# Substitutions in a minibinder for an Xre-family regulator

The binder covered a largely helical surface of an Xre-family transcriptional regulator from Zhongshania sp., where leucine and phenylalanine side chains formed a hydrophobic patch bordered by charged residues.

Target sequence: MSTPNDSVFKLRLQQTRKLRELSQDELANKAELPSTTISHFESGKRKPSFDNLRKLADALEVSIDYLMGRTNKLSGNQSTEAEIFRDYENLTDDDRELARDFMARLAKRKKDK

Starting binder: SEEEKEALFEEIKQEFIDLFVAAKKKMRAMKSSSKKQKKLEKVLEGLFELAMAKAKKEVDALN

Computed backbone of the complex, before any changes:
């Protein structure tokens, strides 16, 4: 008797929109949806149709499964850990330093007080 | 509790999203070609996904 909770969708929609650095209006424009629809999805007032999900996933460059909380992989690109680190090693020195700093910050989740 | 685990994971996720956005801002400031930026962004995205998976496993393993 589990009730699927679509609060994951509304939270992931907002988080992914922030990740892609889009306002609600910008996402609506990119997805060809009214911005009031984006607001309603993020507030939980309305559930998306499958067509809405497809448009949102395409505009945000993520999979529908990610938006629905079925995976933690952002896109259908299924890079392995080995492939990710190979690509990392092949970056230019400046790009690799940026990626290294990012990786280090991800590894440290706590801040000193 | 399961509620505490969910709240902790959400906090970690938000932090990782903030870090990803900050990294992309630094990337754009480097004035690299769009091809090089796409290559770097793919690496950052992969690292983000690995970190998320690792954090989820760590949170799920808490007592």
């Amino acid at each position: 008797m589990s009730t699927p909770n679509d609060s994951v969708f509304k939270l992931r929609l907002q988080q992914t929109r922030k990740l892609r650095e889009l306002s609600q209006d910008e996402l609506a424009n990119k997805a060809e949806l009214p911005s009031t629809t984006i607001s309603h999805f993020e507030s939980g007032k309305r559930k998306p149709s499958f067509d809405n999900l497809r448009k949102l996933a395409d505009a945000l460059e993520v999979s529908i499964d990610y938006l629905m909380g079925r995976t933690n992989k952002l896109s259908g690109n299924q890079s392995t850990e080995a492939e990710i680190f190979r690509d990392y090693e092949n970056l230019t020195d400046d790009d690799r330093e940026l990626a290294r700093d990012f990786m280090a910050r991800l590894a440290k989740r706590k801040k000193d007080k | 509790s399961e509620e505490e685990k969910e709240a902790l994971f959400e906090e970690i996720k938000q932090e990782f999203i903030d870090l990803f956005v900050a990294a992309k801002k630094k990337m754009r400031a480097m004035k690299s070609s769009s091809k090089k930026q796409k290559k770097l962004e793919k690496v950052l995205e992969g690292l983000f996904e690995l970190a998320m998976a690792k954090a989820k496993k760590e949170v799920d393993a808490l007592n």

Both binder helices met target F102. Helix 1 also reached target Q15, E21 and R109, while helix 2 extended to target I84, Y88 and the loop containing L74. All structures were computer models, and effects on binding were predicted from them rather than measured. Each round began from the best design so far, called the reference, and only improvements were carried forward.

## Round 1: L40→V

Binder L40, in helix 2, lay against target L91, D95 and L98. When it was shortened to valine, predicted affinity held steady. V40 retained only target D95, suggesting that its reach to the leucines was dispensable.

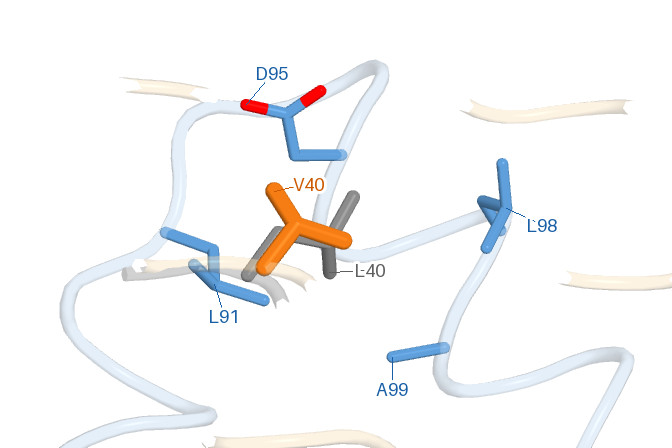
Binder L40→V beside target L91, D95, L98 and A99, with the old side chain gray, the new one orange and target residues blue. Here and below, any dashes link polar atoms that lie close in one sampled model; the discussion ignores those that don't recur across predictions.

## Round 2: L44→S

One turn along, binder L44 nestled against target L98, A99 and F102. Relative to the reference, L44→S was predicted to strongly disfavor complex formation. Serine only grazed target F102, probably being too small and polar to cover this hydrophobic patch.

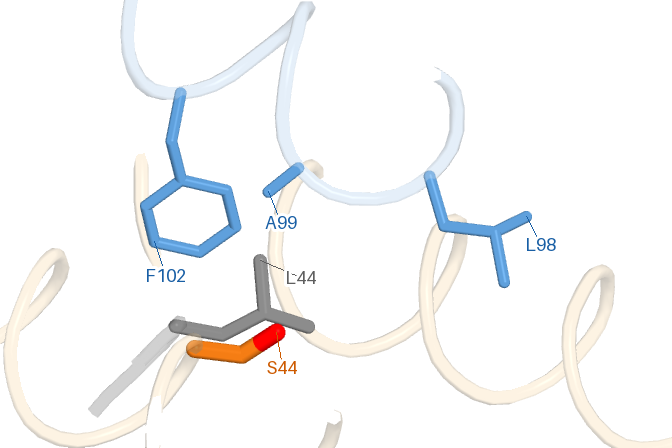
Binder L44→S with target L98, A99 and F102.

## Round 3: M30→N

Binder M30, in helix 1, rested on target D94 and D95. With asparagine here, the design was expected to bind about as tightly as the reference. N30 merely brushed target D95 and L98, so methionine's packing apparently contributed little.

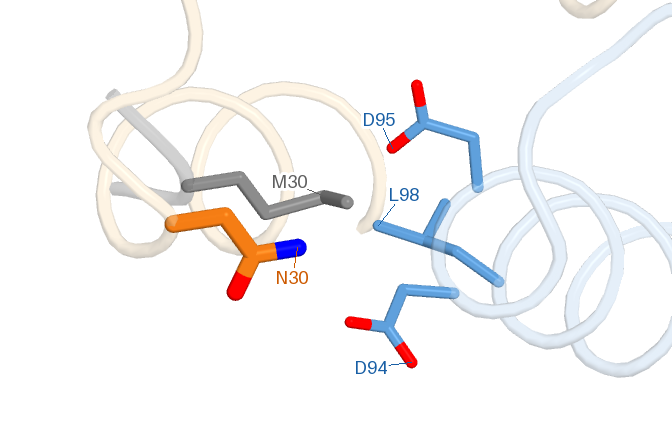
Binder M30→N with target D94, D95 and L98.

## Round 4: L47→I

Binder L47, in helix 2, touched target I84, F85, A99, F102 and M103. Under L47→I, predicted binding was essentially unaffected. Isoleucine, which branches nearer the backbone, kept target F102 and M103. A new salt bridge from binder K42 to target D87 may have offset the lost packing.

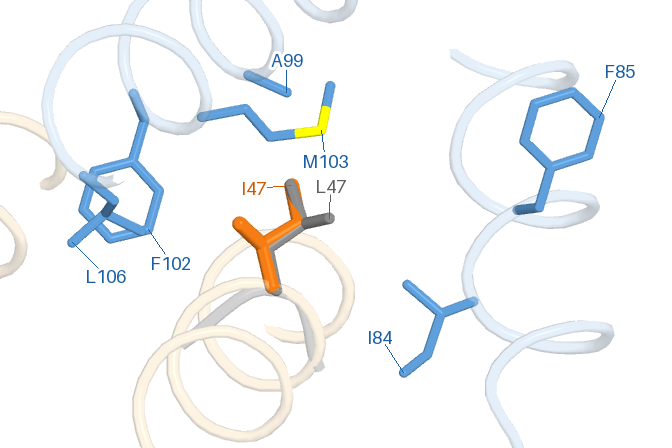
Binder L47→I among target I84, F85, A99, F102 and M103.

## Round 5: I17→D/K36→T/L40→W

Binder I17 met target Q15 and L19, binder K36 skimmed target T92 and D95, and binder L40 contacted target L91, D95 and L98. With all three replaced, predicted affinity fell sharply. The complex could not be modelled confidently, leaving no contacts to interpret. A charge beside target L19 or crowding by tryptophan was plausible, but neither was tested alone.

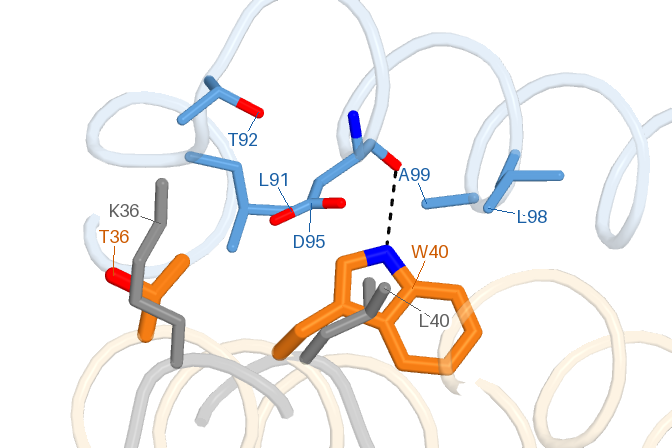
Binder K36→T/L40→W with target L91, T92, D95 and L98.

## Round 6: K13→V

Binder K13, in helix 1, touched target Q15 and sat near the positive target R12. Compared with the reference, K13→V seemed to favor complex formation in the model. Valine made only glancing contact with both, and binder E10 lost its hydrogen bond to target Q15. Relief of charge repulsion probably outweighed these losses. This design became the reference.

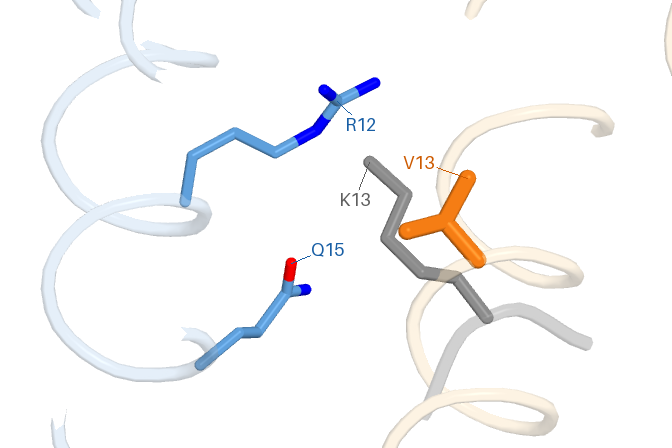
Binder K13→V with target R12 and Q15.

## Round 7: V43→Q

Binder V43, in helix 2, fitted against target D87, Y88 and L91. The glutamine variant was predicted to bind far more loosely. Q43 scarcely reached target D87, the binder shifted, and its F20 and A23 lost target F102. The longer, polar side chain apparently could not seat the helix as valine had.

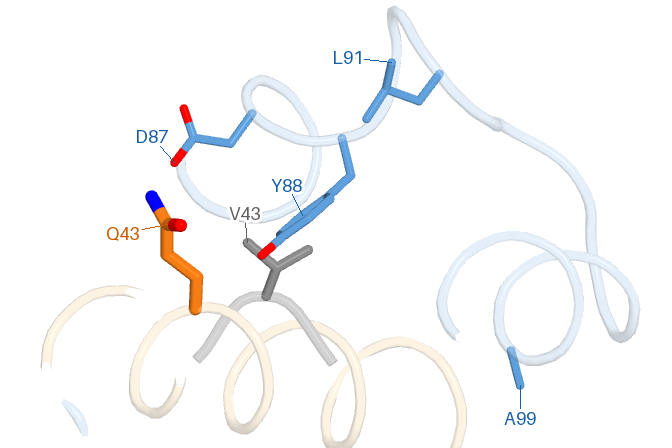
Binder V43→Q with target D87, Y88 and L91.

## Round 8: F9→L/F16→Y/F48→Y

Binder F9 touched target N72, binder F16 met target L106, and binder F48 lay against target L74 and F102. Under the combined substitutions, computed binding was little changed. L9 made no lasting contact, Y16 added target R109, and Y48 exchanged target F102 for L19. Retaining aromatic rings may have preserved enough packing, although gains and losses could have cancelled.

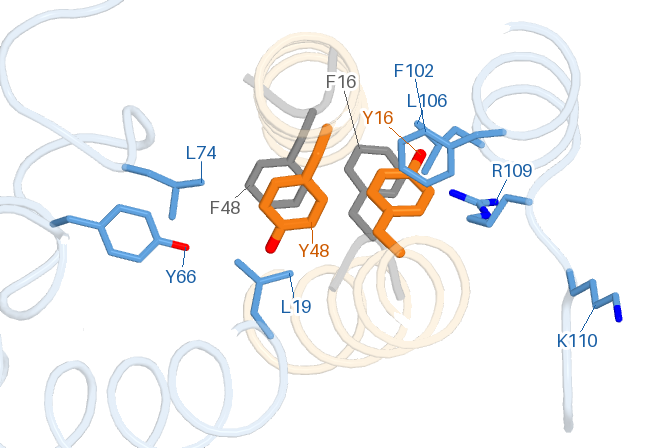
Binder F16→Y/F48→Y with target L19, L74, F102, L106 and R109.

## Round 9: M30→P/L44→F/E45→R

Binder M30 contacted target D94 and D95, and binder L44 covered target L98, A99 and F102. Binder E45 touched target L74 and formed a salt bridge with target R20. Once all three were substituted, predicted affinity dropped steeply.

P30 had no stable contact, F44 kept leucine's partners, and R45 lost the salt bridge. Helix disruption by proline, added bulk and charge reversal were all possible causes that this round could not separate.

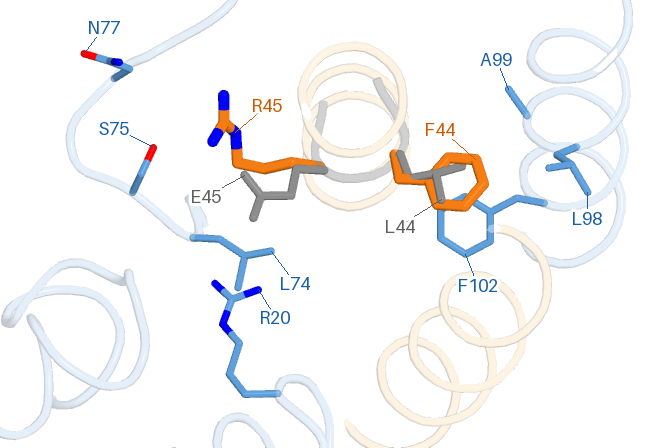
Binder L44→F/E45→R with target R20, L74, L98, A99 and F102.

## Round 10: R28→K

Binder R28, in helix 1, formed a salt bridge with target E21. Relative to the reference, R28→K left predicted complex formation about the same. Lysine kept the bridge, suggesting that either positive side chain served.

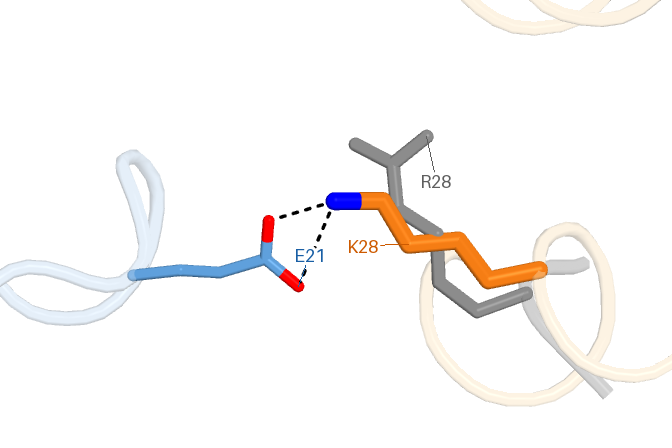
Binder R28→K with target E21.

## Round 11: L47→V

Binder L47 still spanned target I84, F85, A99, F102 and M103. The valine variant was expected to bind much like the reference. As isoleucine had, it retained target F102 and M103, which were perhaps the partners that mattered most here.

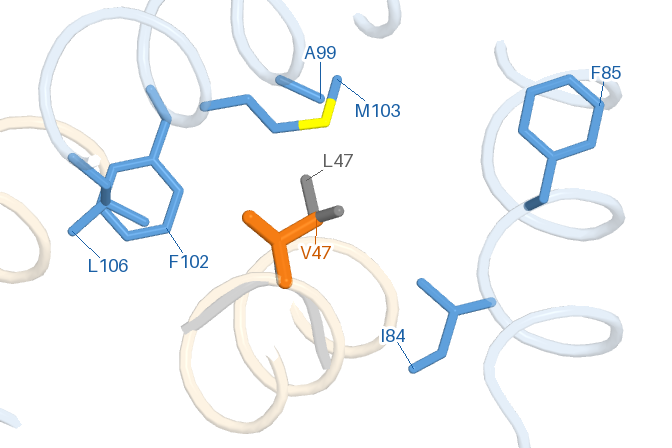
Binder L47→V among target I84, F85, A99, F102 and M103.

## Round 12: E6→K/F16→D/E49→R

Binder E6 had no consistent partner, and binder F16 met target L106. Binder E49 touched target K73 and hydrogen-bonded to the backbone of target L74. Under these substitutions, predicted binding was much worse.

K6 grazed target S7, while D16 kept target L106 and formed a salt bridge with target R109. R49 moved to target N72, Q78 and the S79 backbone. Losing the aromatic ring or the original loop bond may have outweighed these gains, but no single cause was isolated.

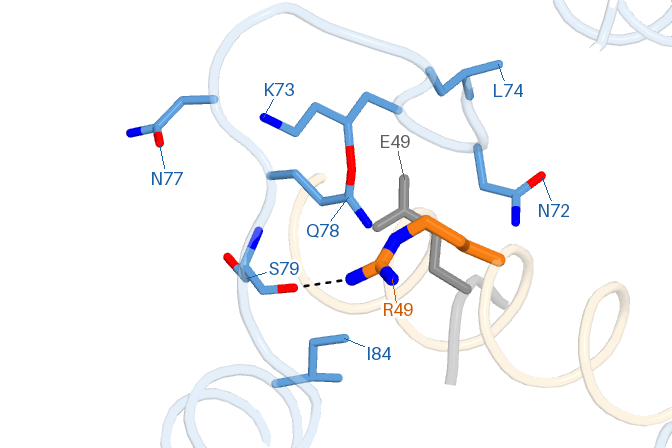
Binder E49→R with target N72, K73, L74, Q78 and S79.

## Round 13: F48→R

Binder F48, in helix 2, rested against target L74 and F102. With arginine in its place, modelled affinity fell greatly. R48 kept both partners, although binder L47 lost target A99 and binder E49 lost target K73. Since tyrosine had been tolerated in combination, the likely cost was placing a charge among hydrophobic groups.

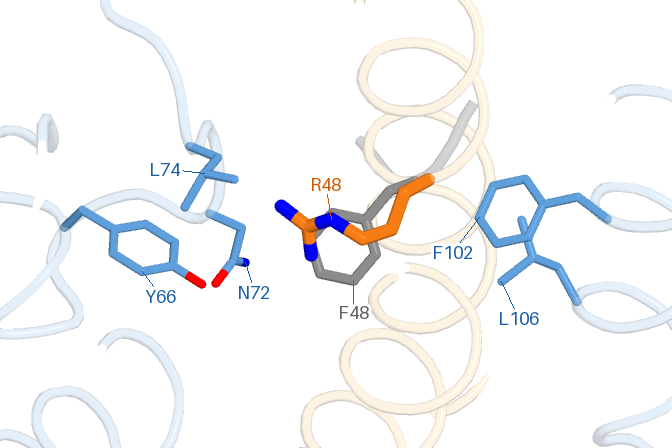
Binder F48→R with target Y66, L74 and F102.

## Round 14: G46→Y

Binder G46, in helix 2, hardly reached target I84. Against the reference, G46→Y was predicted to disfavor complex formation. Tyrosine contacted target I84 and hydrogen-bonded to target E81, but binder V43 and L47 lost target L91 and I84, respectively. The large ring may have disturbed its neighbors' fit.

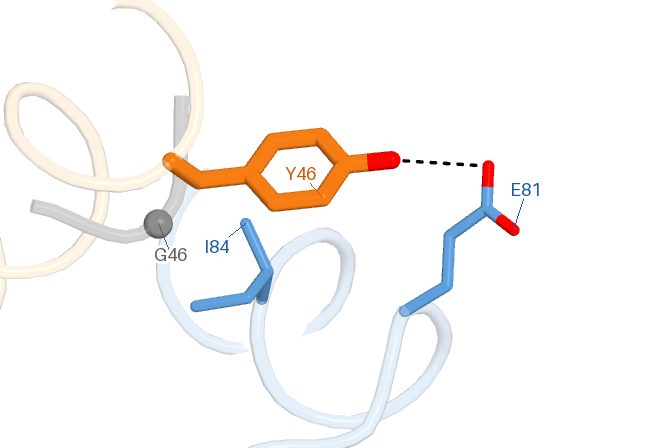
Binder G46→Y with target E81 and I84.

## Round 15: L8→E/E15→Y/K26→R

In helix 1, binder L8 had no regular partner, and binder E15 touched target R109. Binder K26 met target L98 and formed a salt bridge with target D101, near the like-charged target R105. The triple variant was predicted to bind more tightly and became the reference.

E8 remained unengaged, Y15 lay along target R109 and K110, and R26 kept target L98 and D101 without the close approach to R105. Binder E58 switched its salt bridge from target K110 to R109. Broader packing and reduced repulsion may both have helped, though neither was isolated.

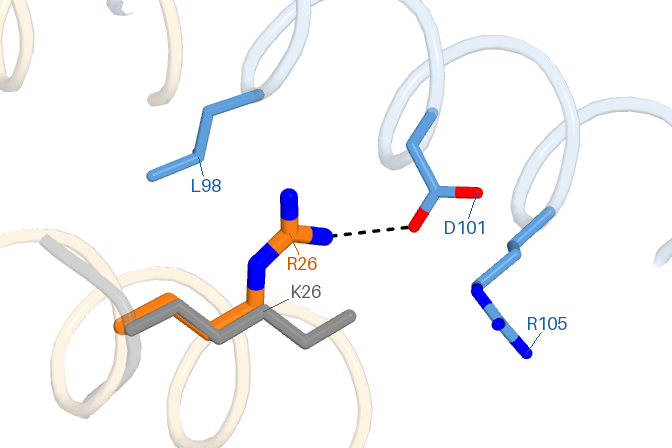
Binder K26→R with target L98, D101 and R105.

## Round 16: E49→I

Binder E49, in helix 2, still touched target K73 and bonded to the backbone of target L74. Under E49→I, computed binding was far worse. Isoleucine contacted target L74 and Q78, but its side chain could not hydrogen-bond. Arginine had also given up the L74 bond, suggesting that this interaction anchored the target loop.

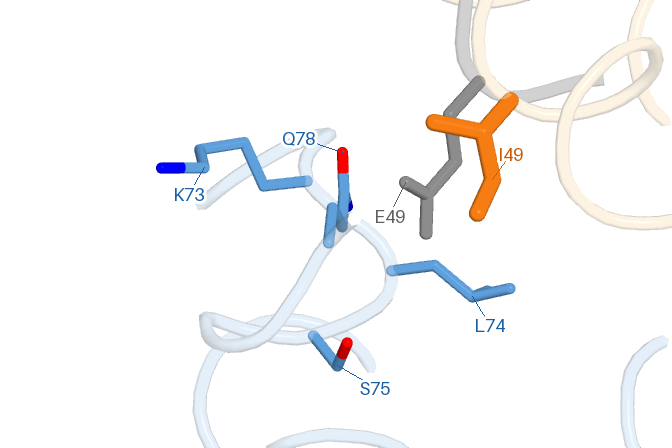
Binder E49→I with target K73, L74, S75 and Q78.

## The final design and what the predictions favored

The best design carried L8→E/K13→V/E15→Y/K26→R, from rounds 6 and 15. Its interface was modelled confidently, and its predicted binding was far better than the starting design's.

Final binder: SEEEKEAEFEEIVQYFIDLFVAAKKRMRAMKSSSKKQKKLEKVLEGLFELAMAKAKKEVDALN

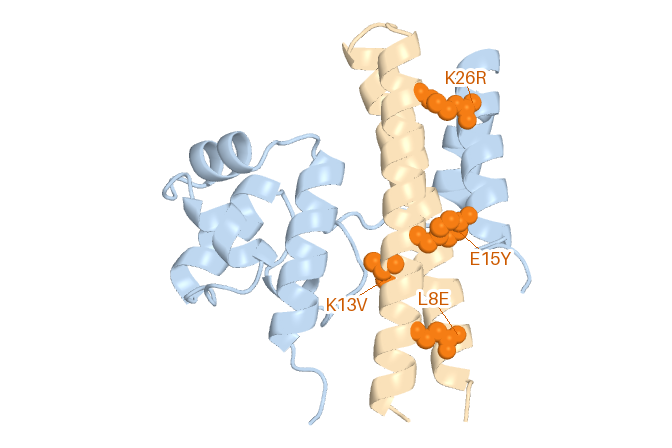
The final complex, with the target pale blue, the binder pale orange and side chains differing from the start shown as orange spheres.

The predictions favored a hydrophobic face on binder helix 2: compact valine at 43, leucine at 44 and an uncharged aromatic ring at 48, the last two beside target F102. They also favored glutamate at 49, bonded to the backbone of target L74. Binder position 47 accepted leucine, isoleucine or valine, and positions 28, 30 and 40 tolerated modest changes.

The predicted gains came from helix 1, where it faced positive target residues. Valine was preferred to lysine at binder position 13, while Y15 and R26 were favored as a set with E8. The models argued against polar replacements at 43 and 44, positive charge at 48, a bulky ring at 46 and loss of the loop hydrogen bond at 49.